A nanobody against a BlaI/MecI/CopY family regulator

The nanobody covered a mixed surface on this bacterial BlaI/MecI/CopY family transcriptional regulator. On one side, a helix ran through a short turn into a strand, offering exposed backbone and basic side chains. On the other, hydrophobic loop residues lay beside a second helix. All structures and binding effects described here were predicted by computation, and none was measured.

Target sequence: MAILEQCDGGPMLRVPELALGDLERDVLDALWKNGELSPVSVHQLVGEPRNVSVNTVASALKRLHQKGLLHREKVSHSYVYSPAISRADLQKLLIGEIANQFDDQYSSSFFAAFLDLAEEQGEDSLRMLEEMIAQRLEGGEE

Starting nanobody: DVQLVESGGGLVQPGGSLRLSCAASESISTIIYMAWYRQGPGEQRELVAVILGQSLTKYADSVKGRFTISRDNAKNMVYLLMSNLRPEDTAVYYCNRVKDGPWGQGTQVTVSS

In silico complex, binder last:
Amino acid sequence: MAILEQCDGGPMLRVPELALGDLERDVLDALWKNGELSPVSVHQLVGEPRNVSVNTVASALKRLHQKGLLHREKVSHSYVYSPAISRADLQKLLIGEIANQFDDQYSSSFFAAFLDLAEEQGEDSLRMLEEMIAQRLEGGEE
Amino acid sequence: DVQLVESGGGLVQPGGSLRLSCAASESISTIIYMAWYRQGPGEQRELVAVILGQSLTKYADSVKGRFTISRDNAKNMVYLLMSNLRPEDTAVYYCNRVKDGPWGQGTQVTVSS
Repeated sequence: MAILEQCDGGPMLRVPELALGDLERDVLDALWKNGELSPVSVHQLVGEPRNVSVNTVASALKRLHQKGLLHREKVSHSYVYSPAISRADLQKLLIGEIANQFDDQYSSSFFAAFLDLAEEQGEDSLRMLEEMIAQRLEGGEE
Repeated sequence: DVQLVESGGGLVQPGGSLRLSCAASESISTIIYMAWYRQGPGEQRELVAVILGQSLTKYADSVKGRFTISRDNAKNMVYLLMSNLRPEDTAVYYCNRVKDGPWGQGTQVTVSS
């Protein structure tokens, strides 16, 4: 899915390469929550509430696999699918694509925009960010 | 389906460098996960490096700091730059977009004095 609002009248910005339809996003969310699922299980979790067929869900799984977002493995008579990329990694990818459209990537203005958006969600969001930053500086994560 | 052909292997001395290439038969711009694997003599194929999209990279611990994966979507190419090569890097190297086959012929890298 393209970010259509970014194309309106302003500077020309590229949309992210990661174009996911609504069903594809719901399927990917189900896999991130459950880890590994068969097409039948995905249909029960995602397809039935959306009133779409097992074949429609199987097509979405195939497209996600073709995009490199899912691994699959043949187990007995069917495939089992699992995420090839974490939710965090996909989010990091999307943020990076936005940053790469600007010459001064990860500048103070970039981070200021992110903080402004977080502040619009309330002080709890800023306090959460403060705690997350403090934890990363203290933890020394690899 | 996209056909992937590996090249650029050869015989090098320890400490040497090689750049492996993976040529795709059609556009890879919509393929998020591209990876290099290797298989040493009598060993299982192991993941060496992953590139997600244009810039998010991950590496096996054994190659961190020595290998660099990159991609050029305009040329339909994925690369593996290997430096400070060691004898244990000797393997057939394979390129693939997921761990699911089929696998190509690969390209042999031999690190020997």

Residues are numbered sequentially along each chain, without an antibody numbering scheme. At the start, CDR1 sat over the target's K67 to L69, CDR2 lay against the helix bearing D89, K92 and L93, and CDR3 reached H65, H71 and R72. Each trial was made from the baseline, the best design up to that point, and compared with it.

Trial 1 was I32V in CDR1, where the isoleucine rested against the target's L18 and L69 and made a backbone hydrogen bond with K67. The predicted effect was positive, and V32 entered the baseline. Valine kept those contacts, while the binder's T30 reached target E17 and its R97 bonded to the backbone of target Q66. The smaller side chain may have let the nanobody settle closer.

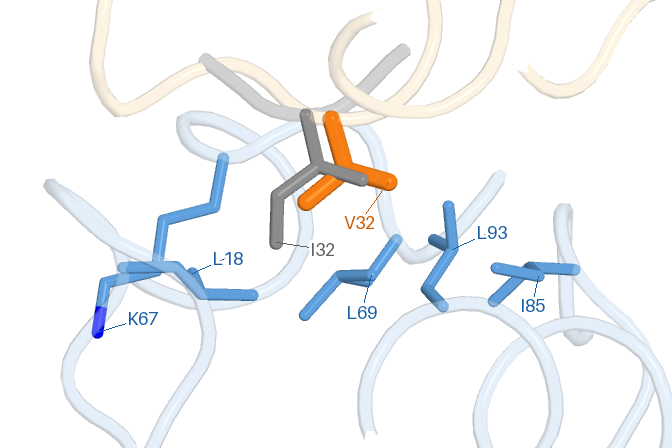
I32V beside target L18, K67, L69, I85 and L93, with the old side chain gray, the new one orange and target residues blue. Each close-up shows one of several predicted models, with close polar atoms joined by dashes; the text follows the consensus of the predictions, so the two can differ.

Trial 2, Y33A, removed the neighboring ring, which lay against the target's G68, H71 and A84. Predicted binding was much weaker. The nanobody could no longer be placed reliably, suggesting that this position needed more than a methyl group.

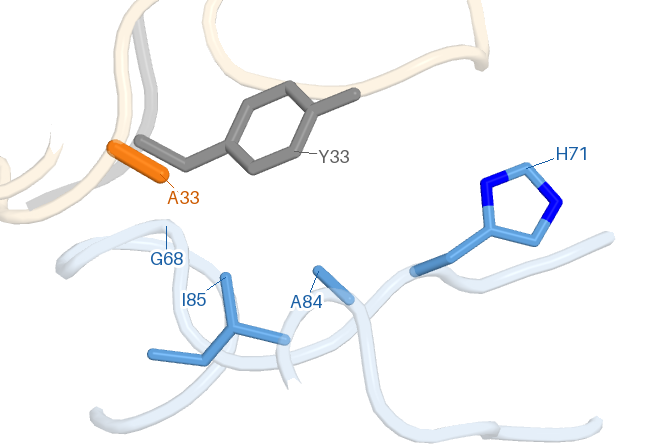
Y33A with target G68, H71, A84 and I85.

Trial 3, Y33R/Q54R, replaced the same tyrosine along with a CDR2 glutamine that had no lasting contact. This variant was predicted to bind much more tightly and became the baseline. R33 touched target G68 and A84 and hydrogen-bonded to the A84 backbone, while R54 only grazed target E97 and N100. The binder's K99 and D100 gained hydrogen bonds to the target strand at H71 and R72, although some packing was lost elsewhere. R33 looked the likelier contributor, but the pair did not separate the two effects.

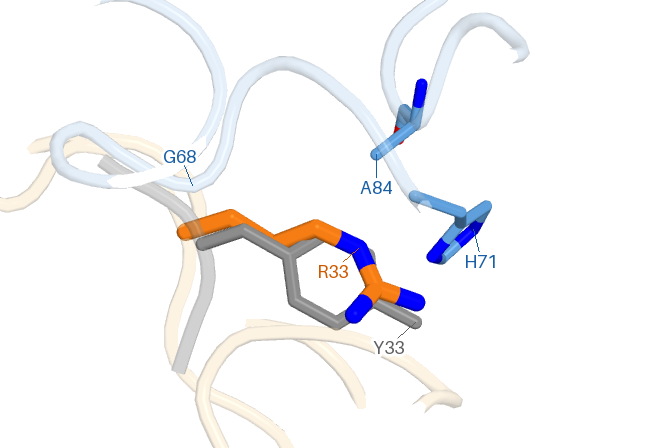
Y33R with target G68, H71 and A84.

Trial 4, G101A, changed a CDR3 glycine that did not engage the target. The predicted effect was negative. Alanine also made no stable contact, and its neighbors actually gained interactions with target H65 and R72, so the contacts did not explain the loss. The loop may need glycine's backbone freedom.

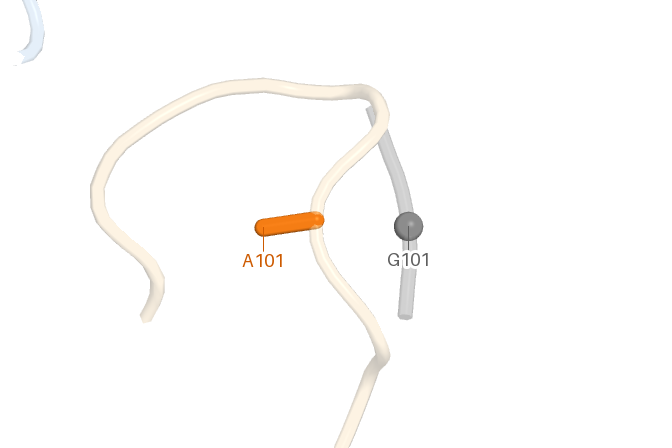
G101A, with no target residue close enough to be drawn.

Trial 5 was R54E/D100L. R54 sat at the rim near target E97, while D100 in CDR3 hydrogen-bonded to target H65 and the R72 backbone. Predicted binding was far weaker. E54 found no partner, and L100 traded those bonds for contact with target E73. Leucine's inability to make side-chain hydrogen bonds was a plausible cause, though the charge reversal may have contributed.

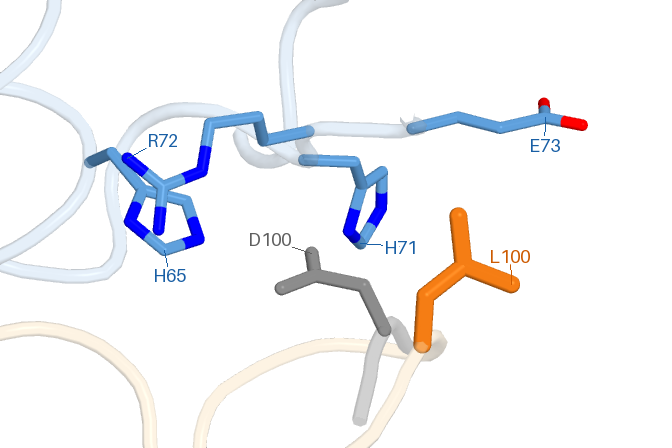
D100L with target H65, H71, R72 and E73.

Trial 6, R33K, kept the positive charge where arginine met target G68 and A84. The variant was predicted to bind much more weakly. Lysine still reached G68 and bonded to the A84 backbone, but lost the packing against A84, and the binder's R54 came near the like-charged target R14. Charge alone was apparently insufficient, and arginine's broad, flat guanidinium group may fit this surface better.

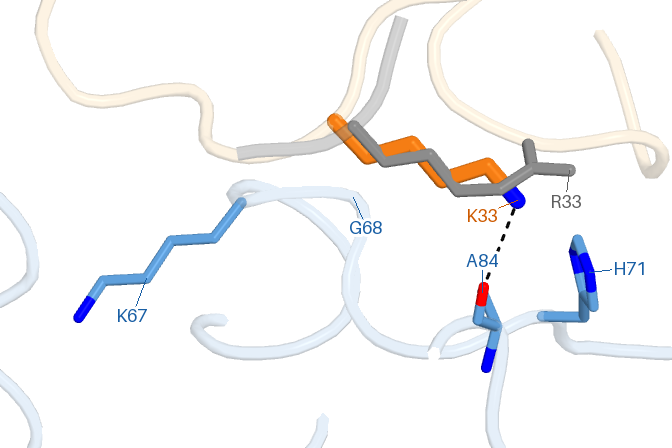
R33K with target K67, G68, H71 and A84.

Trial 7, S29T/G53T, altered a CDR1 serine with no regular target contact and a CDR2 glycine that brushed target L93. Predicted binding was essentially unchanged, and the baseline stood. T29 remained uninvolved, while T53 and the adjacent L52 leaned on L93, extra contact that seemed to bring little.

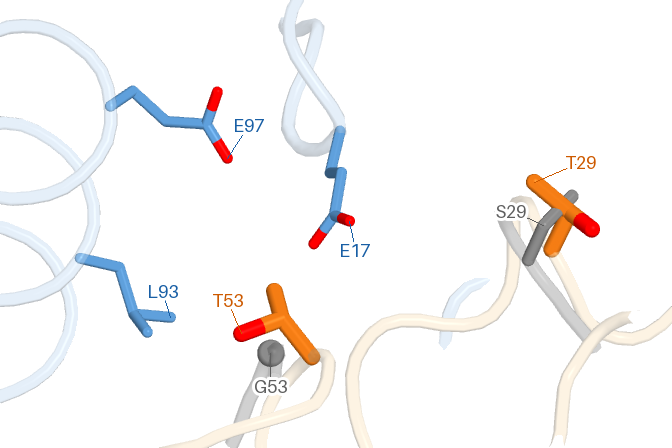
G53T and S29T with target E17, L93 and E97.

Trial 8, R33Q/R97Q, replaced the arginine over target G68 and A84 and a CDR3 arginine bonded to the backbone of target H65 and Q66. The predicted effect was negative. Q33 lost A84, Q97 held only Q66, and the binder's K99 lost its backbone bond to target H71. Shorter, neutral glutamines probably served these backbone groups less well, though neither mutation could be blamed alone.

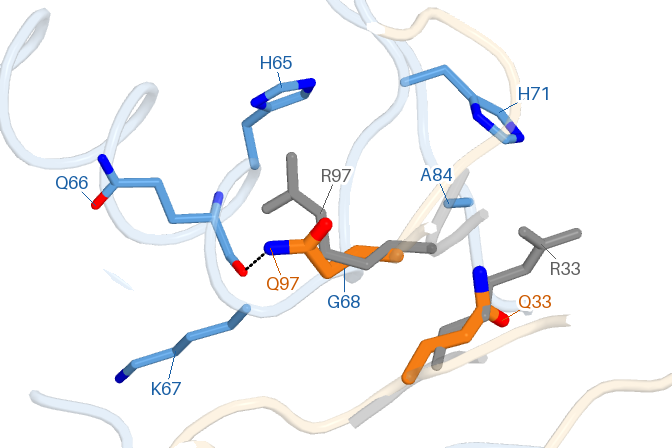
R33Q/R97Q with target H65, Q66, K67, G68, H71 and A84.

Trial 9, V32Y/D100W, put aromatic rings in place of the valine against target L18 and L69 and the aspartate bonded to target H65 and R72. Predicted binding was weaker. Y32 extended to target L90 and L93, and W100 lay along H71 to E73 without the aspartate's hydrogen bonds. The wider contact may not have repaid those bonds, or tyrosine may have been too bulky.

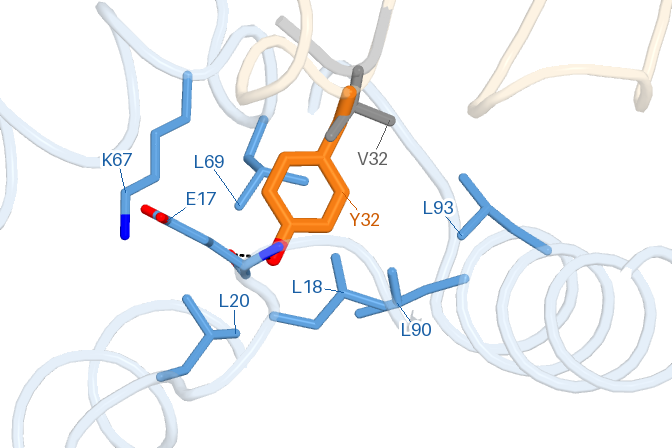
V32Y with target residues including L18, K67, L69, L90 and L93.

Trial 10, R54D/D100E, changed the rim arginine near target E97 and lengthened that same aspartate. The predicted effect was about neutral, and neither mutation was kept. E100 preserved the bonds to target H65 and the R72 backbone, while D54 sat near the like-charged E97. Unless opposing effects cancelled, position 54 tolerated an acid, which pointed toward D100L as the main cost in trial 5.

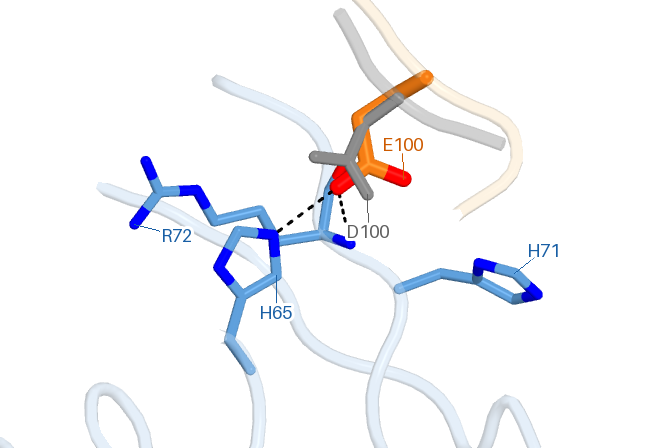
D100E with target H65, H71 and R72.

Trial 11, G53M/L56W, enlarged two CDR2 residues, the glycine near target L93 and a leucine against K92 and L93. The pair was predicted to bind more weakly. M53 touched target E17 and L93, and W56 extended to G96, but the binder's L52 lost contact with target D89. Together they may have crowded the loop against the helix.

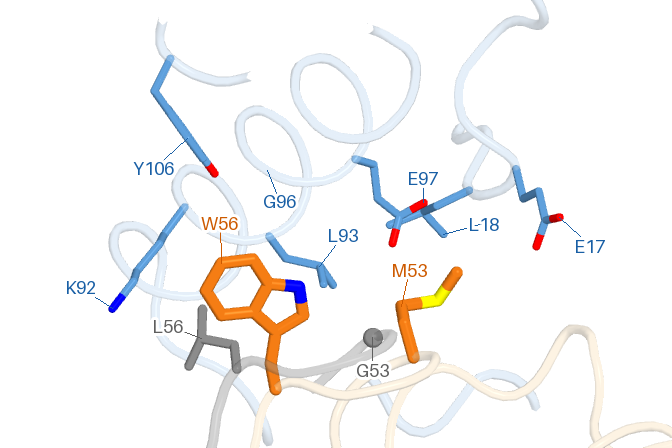
G53M/L56W with target residues including E17, K92, L93 and G96.

Trial 12, I31S/D100W, replaced a CDR1 isoleucine that skimmed target Q66 and K67, along with the aspartate bonded to H65 and R72. The predicted effect was strongly negative. No reliable binding arrangement emerged. Since W100 had still allowed one in trial 9, I31 may matter more than its light contact suggested, perhaps by supporting CDR1.

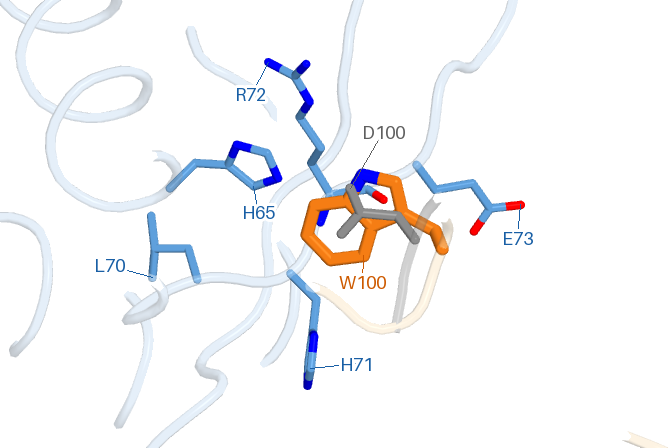
D100W laid onto the baseline's pose, with target H65, L70, H71, R72 and E73.

Trial 13, I31K/R33Y, put a charge at that isoleucine and restored tyrosine where arginine met target G68 and A84. Predicted binding was far weaker, and the nanobody's placement was again uncertain. Losing R33 probably hurt, but Y33 had supported a defined interface earlier, so suspicion also fell on the loss of I31.

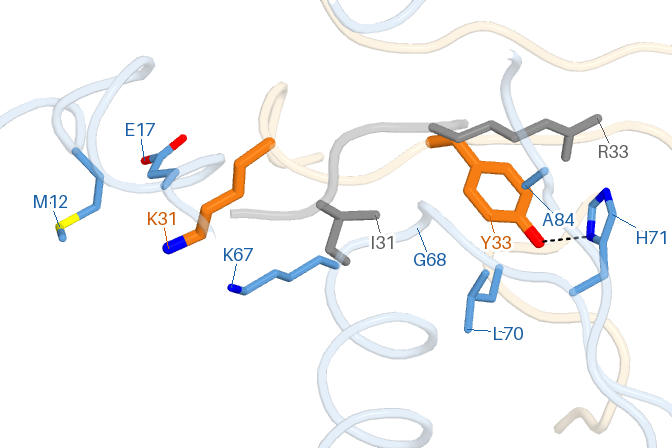
I31K/R33Y with target residues including E17, K67, G68, H71 and A84.

Trial 14, K99N, changed a CDR3 lysine that lay against target H71 and bonded to it through the backbone. Predicted binding stayed about the same, so lysine was retained. Asparagine kept both interactions and added a hydrogen bond to H71, while the binder's L56 lost target L93. The backbone seemed more important here than the charge.

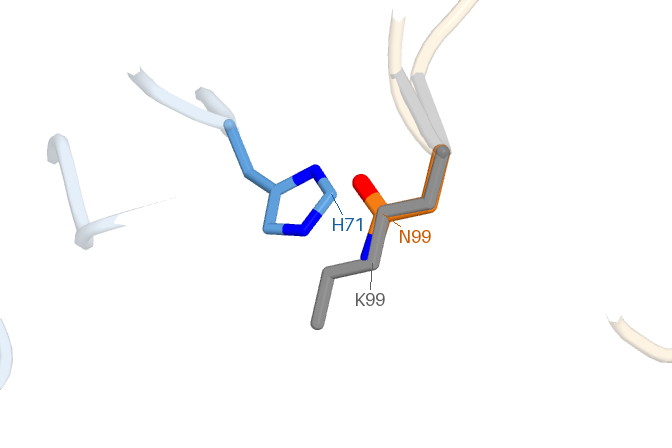
K99N with target H71.

Trial 15 was L56F/V98N. The leucine contacted target K92 and L93, and the CDR3 valine rested on target G68 and H71. Predicted binding was stronger, and both mutations were kept. F56 spanned target D89, K92 and L93, while N98 hydrogen-bonded to the backbone of target H65 and L70. The binder's R33 lost its bond to A84, and its L52 lost contact with D89. The gain could have come from satisfying exposed backbone, from better coverage of the helix, or from both.

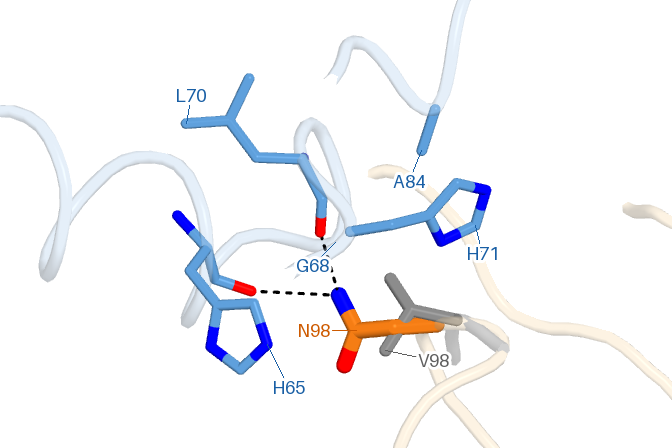
V98N with target H65, G68, L70, H71 and A84.

The best design overall carried I32V/Y33R/Q54R/L56F/V98N. It was predicted to bind much more tightly than the starting nanobody, with a confidently modelled interface.

Final nanobody: DVQLVESGGGLVQPGGSLRLSCAASESISTIVRMAWYRQGPGEQRELVAVILGRSFTKYADSVKGRFTISRDNAKNMVYLLMSNLRPEDTAVYYCNRNKDGPWGQGTQVTVSS

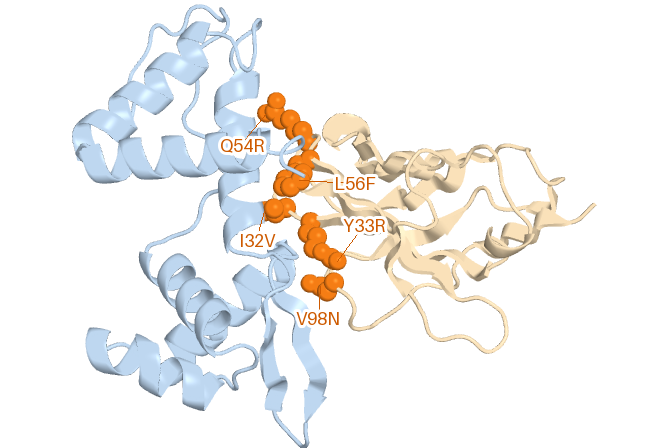
The final complex, with the target pale blue, the binder pale orange and the side chains that differ from the start as orange spheres.

For this target, the predictions favored a binder that hydrogen-bonds to the backbone from H65 to R72. In the binder's CDR3, that meant arginine at 97, asparagine at 98, the backbone of 99 and an acidic residue at 100, followed by glycine. In CDR1, they favored a compact valine at 32 against target L18 and L69, and arginine at 33 over G68 and A84. In CDR2, the preferred design placed L52 on target I85, F56 along the helix and K58 in a salt bridge with target D89, although positions 52 and 58 were never varied. Charge at 54 appeared less important.

The predictions argued against alanine or lysine at 33 and alanine at 101. On the less certain evidence of paired mutations, they also disfavored polar replacements for I31, hydrophobic residues at 100, and large side chains at both 53 and 56. Simply touching more of the target did not reliably strengthen predicted binding.